The target is a YqcC-like domain-containing protein from Vibrionaceae.

Target sequence: MATNTQLVDLLQQLEAQLRHHELWQHTMPSEQALQSTEPFAIDTLHPHEWLQWIFIARMHALVENNQPLPRGFSIEPYFAEAWKQEPHYAELLVTIRTIDELCK

Starting nanobody, numbered sequentially along its chain: QVQLVESGGGLVQPGGSLRLSCVASGFTEITFSVYTMGWFRQAPGKEREGLSLIESGSGGRTSYSDSVKGRFTISRDNAKNTVYLQMNSLKPEDTAVYYCVAMDLDWRGTKMYWGQGTQVTVSS

Modelled complex:
Amino acid sequence: MATNTQLVDLLQQLEAQLRHHELWQHTMPSEQALQSTEPFAIDTLHPHEWLQWIFIARMHALVENNQPLPRGFSIEPYFAEAWKQEPHYAELLVTIRTIDELCK
Amino acid sequence: QVQLVESGGGLVQPGGSLRLSCVASGFTEITFSVYTMGWFRQAPGKEREGLSLIESGSGGRTSYSDSVKGRFTISRDNAKNTVYLQMNSLKPEDTAVYYCVAMDLDWRGTKMYWGQGTQVTVSS
Repeated sequence: MATNTQLVDLLQQLEAQLRHHELWQHTMPSEQALQSTEPFAIDTLHPHEWLQWIFIARMHALVENNQPLPRGFSIEPYFAEAWKQEPHYAELLVTIRTIDELCK
Repeated sequence: QVQLVESGGGLVQPGGSLRLSCVASGFTEITFSVYTMGWFRQAPGKEREGLSLIESGSGGRTSYSDSVKGRFTISRDNAKNTVYLQMNSLKPEDTAVYYCVAMDLDWRGTKMYWGQGTQVTVSS
């Protein structure tokens, strides 16, 4: 419960940060974009699109339906590399790293 | 195996309405309530296009393509393993086979499970 509560707060914070940086989309991705079998959908989605449509959606669904959460993942390195020239996204990286640590 | 069965298609006049249903079964590790559900359609000679998605989390957040926004409404009933598409103000251009999709969103890649489709024909 405490871990789940912390995760929901972090996911909400991540969404708020994405919205603040105008990265949150209001129109669904194409079928082709959603059908990627590559890690992070690297061939079809930008990093922030993967966060919104794949990661945040999945984590919310698991927590809110009392399903087992994935553990031991580390996603922050991907975003750190993708956004290495975007210093104003630093707050996003902090939130993502905190999620990685909470789910260690 | 996840199985999806659509129903509710048929012939309808322009301006009319239809409600599609999709009943899901065959879950193994992940229950229906965790899947992001969606509706797609394919008109003859055209590529399949996404119409709407509904997430289970975040209060059941919905998303729509511009072509159906305002006319179609997606909803779900997790207790019945069912997703719905309410289609209003139907146009001849909406004539297509409509497919239900269940999306197993995974950080390593998305798996999509498709129904067999139900025909919707909008004609005078």

All structures and outcomes here are computed predictions rather than measurements.

## Mutant 1: Glu55Val

Glu55Val replaces a binder CDR2 glutamate that rests against target Ala57. The substitution is predicted to destabilize the complex relative to the starting design, which remains the baseline. The mutant has no reliably modelled binding mode, so contacts cannot explain the loss.

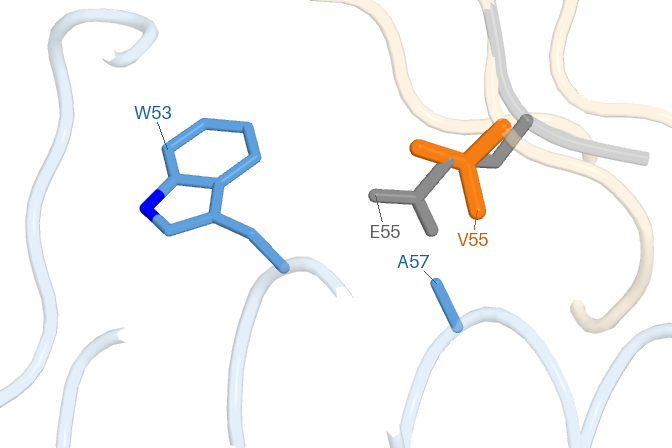
Glu55Val is overlaid on the earlier design's pose, with the old side chain gray, the new one orange, and target Trp53 and Ala57 blue. Here and below, any dashes link polar atoms that lie close in one sampled model; the text goes by what most predictions agree on, which may be fewer bonds.

## Mutant 2: Leu105Tyr

Leu105Tyr alters a CDR3 leucine that contacts target Ile54. It pushes predicted binding sharply downward. The mutant cannot be placed with confidence, but a larger, hydroxyl-bearing ring may fit this helical surface poorly.

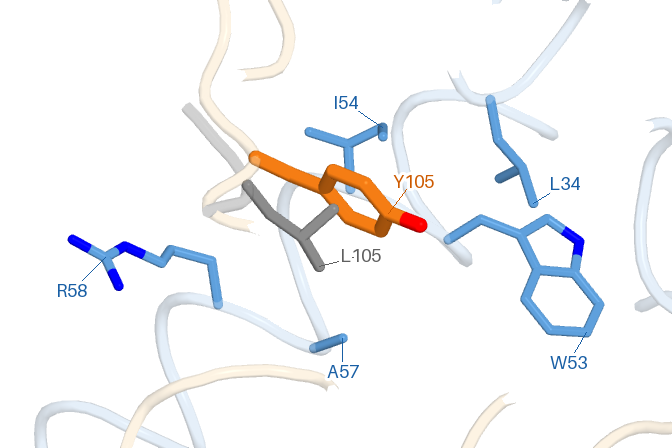
Leu105Tyr is shown with target Leu34, Trp53, Ile54, Ala57 and Arg58.

## Mutant 3: Glu55Asp

Glu55Asp shortens the binder side chain touching target Ala57 while keeping its charge. In this mutant, predicted recognition of the target is far poorer. No dependable structure emerges, although the result suggests that negative charge alone cannot stand in for glutamate.

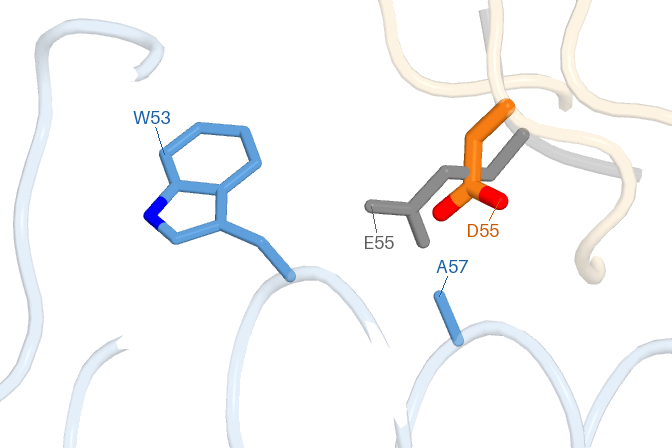
Glu55Asp is shown with target Trp53 and Ala57.

## Mutant 4: Trp107Leu

Trp107Leu replaces a CDR3 tryptophan that lies against target Trp50 and shares a backbone hydrogen bond with target Phe40. In terms of predicted binding, it is a large improvement and becomes the baseline.

Leu107 gives up the hydrogen bond but contacts target Trp50, Phe55, Arg58 and Pro70. Binder Met103 now reaches target Leu34 and binder Leu105 reaches target Arg58, while binder Val34 loses target Arg58 and Leu62. The smaller leucine probably settles more easily into this largely hydrophobic patch, letting its loop neighbors pack too.

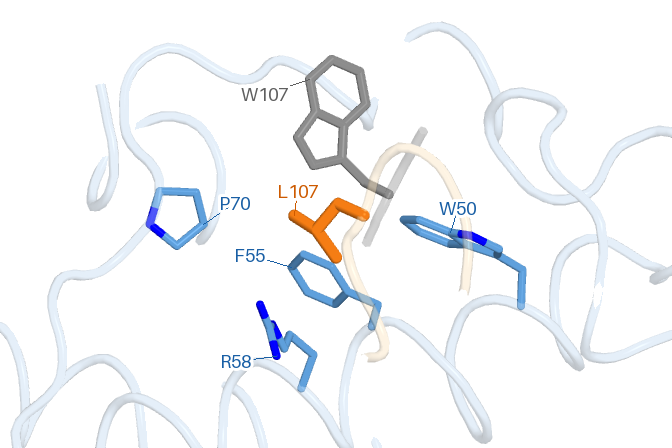
Trp107Leu is shown with target Trp50, Phe55, Arg58 and Pro70.

## Mutant 5: Arg61Tyr

Arg61Tyr changes a CDR2 arginine that forms a salt bridge with target Glu15, touches target Trp24 and sits near the like-charged target Arg19. The model expects binding to fall steeply. The new geometry is uncertain, but losing the salt bridge plausibly outweighs any relief from charge repulsion.

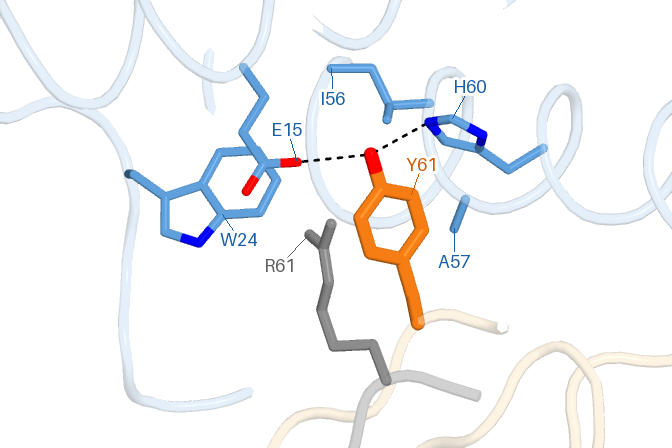
Arg61Tyr is shown with target Glu15, Trp24, Ile56, Ala57 and His60.

## Mutant 6: Thr31Pro

Thr31Pro replaces a CDR1 threonine with no persistent target contact. The predicted outcome is a more stable complex, and the substitution joins the baseline. Pro31 lies against target Gln67, and binder Val34 regains target Leu62. Proline may help both by supplying a packing surface and by restricting the loop's backbone.

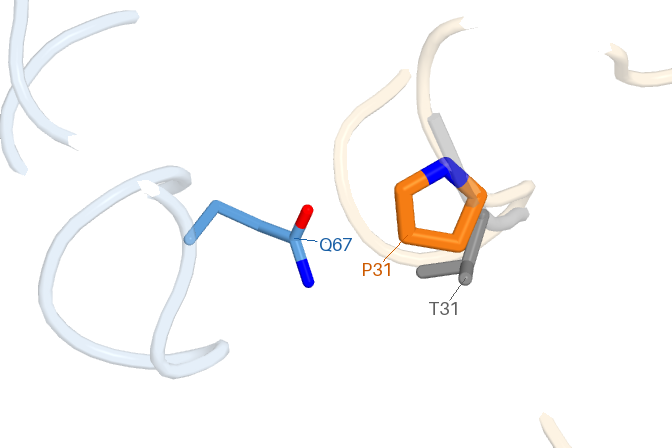
Thr31Pro is shown with target Gln67.

## Mutant 7: Pro31Asn

Pro31Asn exchanges the binder proline resting on target Gln67 for a polar amide. This drives predicted binding strongly downward. Asn31 only grazes Gln67, and binder Val34 loses target Leu62. Like threonine, asparagine presumably lacks the rigidity and compact nonpolar surface that proline offers here.

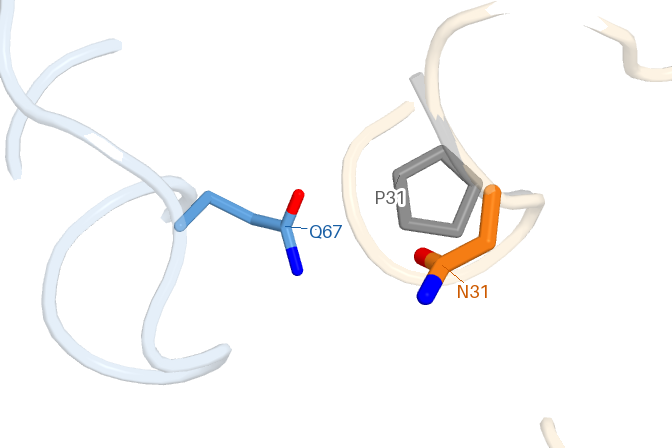
Pro31Asn is shown with target Gln67.

## Mutant 8: Val34Ala

Val34Ala trims a CDR1 valine that contacts target Leu62 and Gln67. Modelled recognition of the target is much poorer in this mutant. Its placement is unresolved, but alanine's methyl group may be too small to fill the space valine occupies.

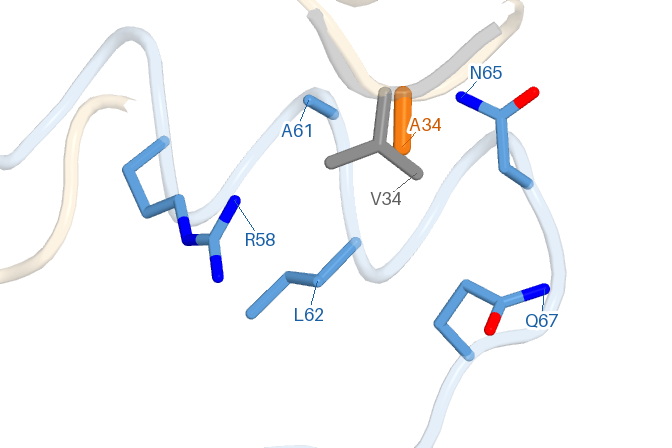
Val34Ala is shown with target Arg58, Ala61, Leu62, Asn65 and Gln67.

## Mutant 9: Thr110Val

Thr110Val replaces a CDR3 threonine that hydrogen-bonds to the backbone of target Leu34 and, through its own backbone, to that of target Ser36. For predicted binding, this is an improvement over the baseline, and it is carried forward.

Val110 contacts target Ile54 in place of those bonds, and binder Val34 loses target Leu62. Because valine and threonine are similar in size, the gain likely reflects a better match between a nonpolar side chain and Ile54.

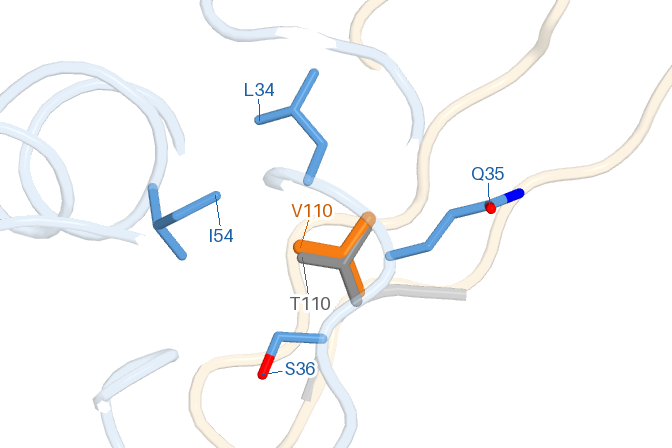
Thr110Val is shown with target Leu34, Gln35, Ser36 and Ile54.

## Mutant 10: Leu107His

Leu107His alters the CDR3 leucine that now sits against target Trp50, Phe55 and Arg58. Binding is expected to fall substantially. No trustworthy pose is available, though a polar imidazole ring is probably a poor partner for this mostly hydrophobic patch.

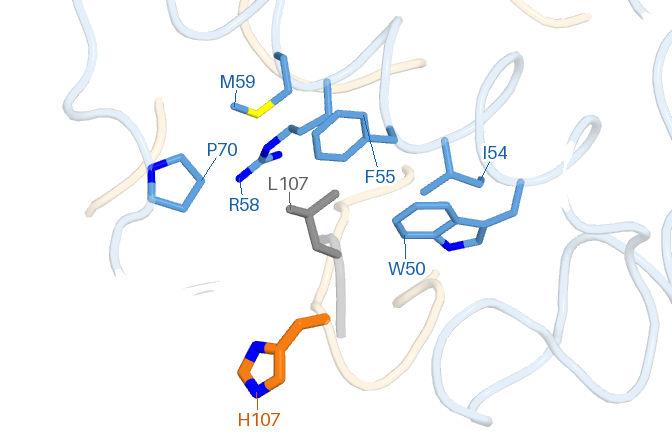
Leu107His is shown with target Trp50, Ile54, Phe55, Arg58, Met59 and Pro70.

## Mutant 11: Leu105Phe

Leu105Phe replaces the CDR3 leucine that currently spans target Ile54, Ala57 and Arg58. The computed outcome is a greatly destabilized complex.

Phe105 keeps Ile54 and Arg58 and adds a backbone hydrogen bond to Arg58, but loses Ala57. Binder Val110 gains target Leu34, whereas binder Ser56, Met103 and Leu107 lose their respective contacts with target Asn65, Leu34 and Arg58. Since phenylalanine lacks tyrosine's hydroxyl, the ring itself seems to be the problem, perhaps by displacing its neighbors.

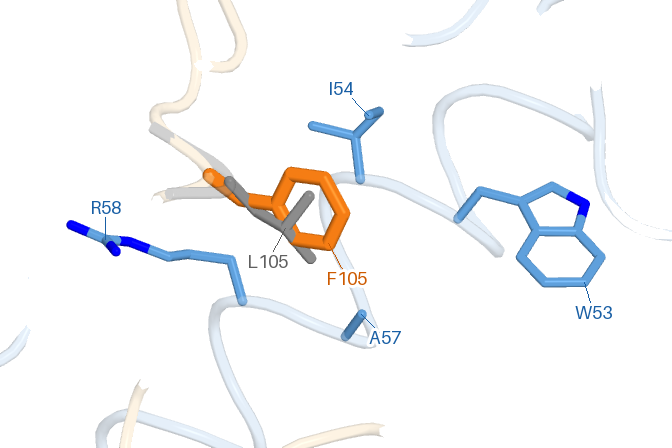
Leu105Phe is shown with target Trp53, Ile54, Ala57 and Arg58.

## Mutant 12: Ser33Asp

Ser33Asp changes a CDR1 serine that hydrogen-bonds to target Asn65 through both backbone and side chain. The substitution moves predicted binding downward. Asp33 retains the backbone bond, but its side chain only rests against Asn65. Losing the hydroxyl's bond may cost more than is recovered as binder Val34 meets target Leu62 and binder Phe40 meets target Met28.

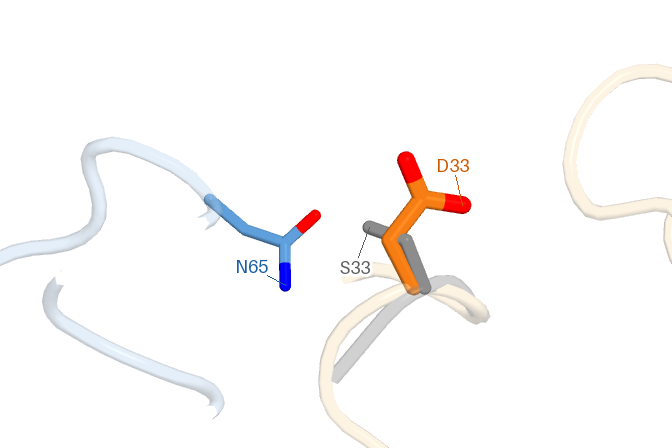
Ser33Asp is shown with target Asn65.

## Mutant 13: Leu53Phe

Leu53Phe enlarges a CDR2 leucine that contacts target Met28 and Trp53. In this mutant, predicted recognition is poorer.

Phe53 keeps only Met28, and binder Glu55, Ser56 and Ser63 lose target Ala57, Asn65 and Trp53, respectively. Meanwhile, binder Met103, Val110 and Met112 gain target Met28, Leu34 and Glu31. The ring appears to shift CDR2 off its site, at a cost the added CDR3 contacts do not repay.

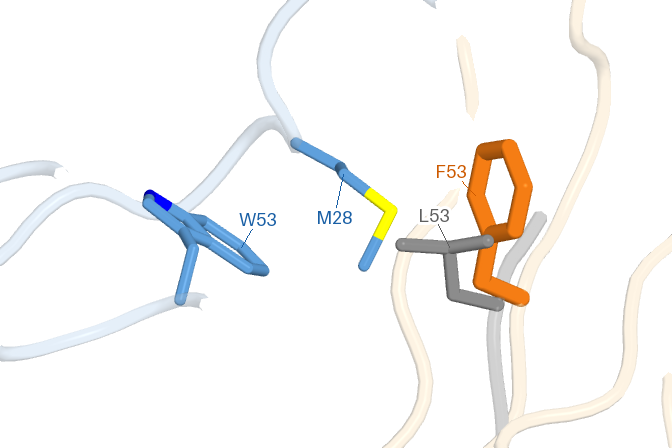
Leu53Phe is shown with target Met28 and Trp53.

## Mutant 14: Val34Ala

Val34Ala is now made on the baseline containing Val110, where binder Val34 touches target Asn65 and Gln67. In terms of predicted binding, it is a large step backward. The binding mode is again uncertain, but the same result in both backgrounds suggests that valine's bulk matters even as its partners vary.

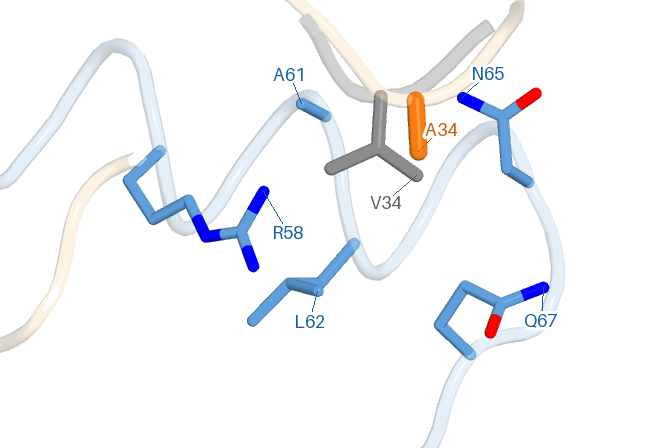
Val34Ala is shown with target Arg58, Ala61, Leu62, Asn65 and Gln67.

## Mutant 15: Leu105Trp

Leu105Trp places an indole where the binder's leucine meets target Ile54, Ala57 and Arg58. The model expects binding to drop sharply. Although the new contacts cannot be assigned, the result agrees with those for tyrosine and phenylalanine in suggesting too little room for an aromatic ring.

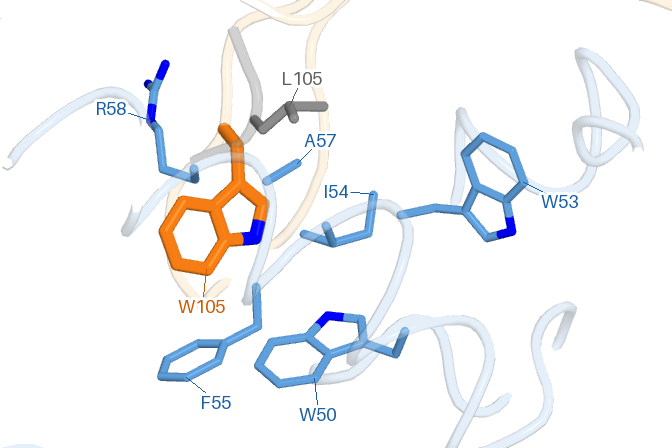
Leu105Trp is shown with target Trp50, Trp53, Ile54, Phe55, Ala57 and Arg58.

## Mutant 16: Val110Met

Val110Met lengthens the CDR3 side chain that contacts target Ile54. It is predicted to destabilize the complex severely.

Met110 touches target Leu34, Ser36 and Ile54. Target Arg58 gains a salt bridge with binder Asp106 and a contact with binder Val34, and binder Phe40 reaches target Met28. However, binder Met103 loses target Leu34 and binder Leu105 loses target Arg58. The longer chain may disturb CDR3 packing despite its additional contacts.

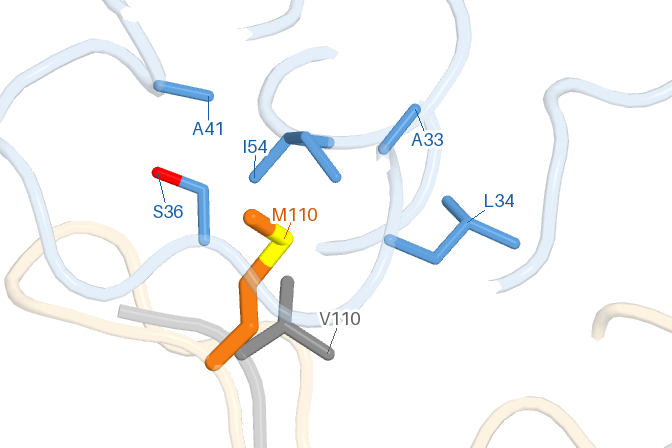
Val110Met is shown with target Ala33, Leu34, Ser36, Ala41 and Ile54.

## Mutant 17: Glu55Leu

Glu55Leu makes the CDR2 residue beside target Ala57 nonpolar. It sends predicted binding far downward. Leu55 contacts target Trp53 instead, while binder Ser56 and Ser58 lose their hydrogen bonds to target Asn65 and Glu64. Taken with valine and aspartate, this suggests that glutamate's length and polarity together help position CDR2.

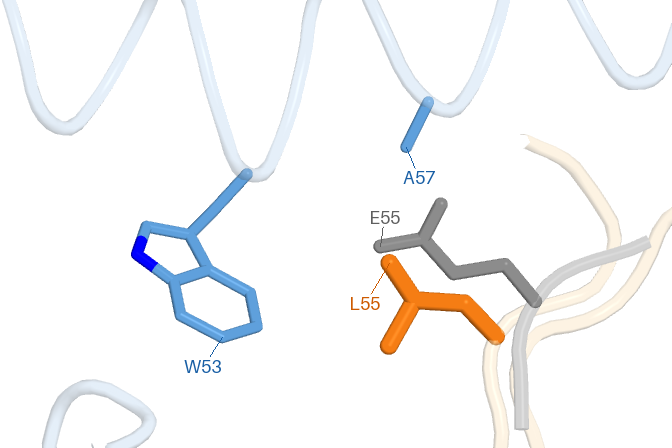
Glu55Leu is shown with target Trp53 and Ala57.

## What the predictions favor

The best design of the series is mutant 9, which combines Thr31Pro, Trp107Leu and Thr110Val. It has a confidently modelled interface and is predicted to bind far better than the starting nanobody.

Final sequence: QVQLVESGGGLVQPGGSLRLSCVASGFTEIPFSVYTMGWFRQAPGKEREGLSLIESGSGGRTSYSDSVKGRFTISRDNAKNTVYLQMNSLKPEDTAVYYCVAMDLDLRGVKMYWGQGTQVTVSS

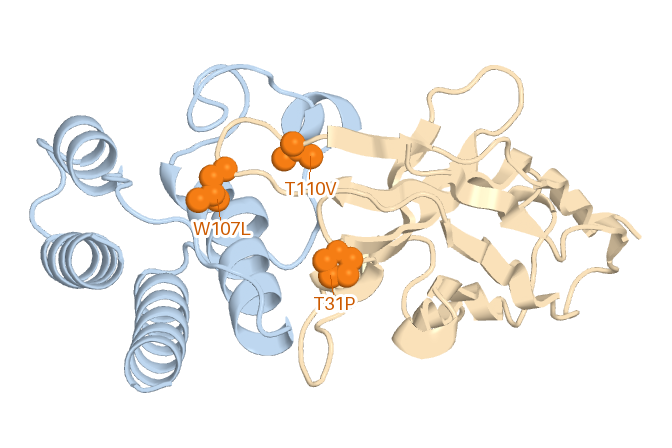
The final complex is shown with the target pale blue, the binder pale orange, and the Thr31Pro, Trp107Leu and Thr110Val side chains as orange spheres.

Against the target helix running from Trp50 to Arg58, the predictions favor moderately sized aliphatic side chains: leucine at binder positions 53, 105 and 107, and valine at 110. In CDR1, they favor a rigid Pro31 and a space-filling Val34 beside target Gln67, with the Ser33 hydroxyl bonded to target Asn65. In CDR2, they prefer glutamate at 55 and an arginine at 61 that pairs with target Glu15.

The modelled interface also includes salt bridges from binder Arg48 to target Glu31 and from binder Asp104 to target Arg58, along with hydrogen bonds from binder Ser56 and Ser58 to target Asn65 and Glu64. No mutant tests these binder positions directly.

The predictions disfavor aromatic rings at binder positions 53, 105 and 107, methionine at 110, alanine at 34, asparagine at 31, aspartate at 33, tyrosine at 61, and shorter or nonpolar residues at 55. Overall, they favor side chains that fit without dislodging their neighbors over those that simply add bulk.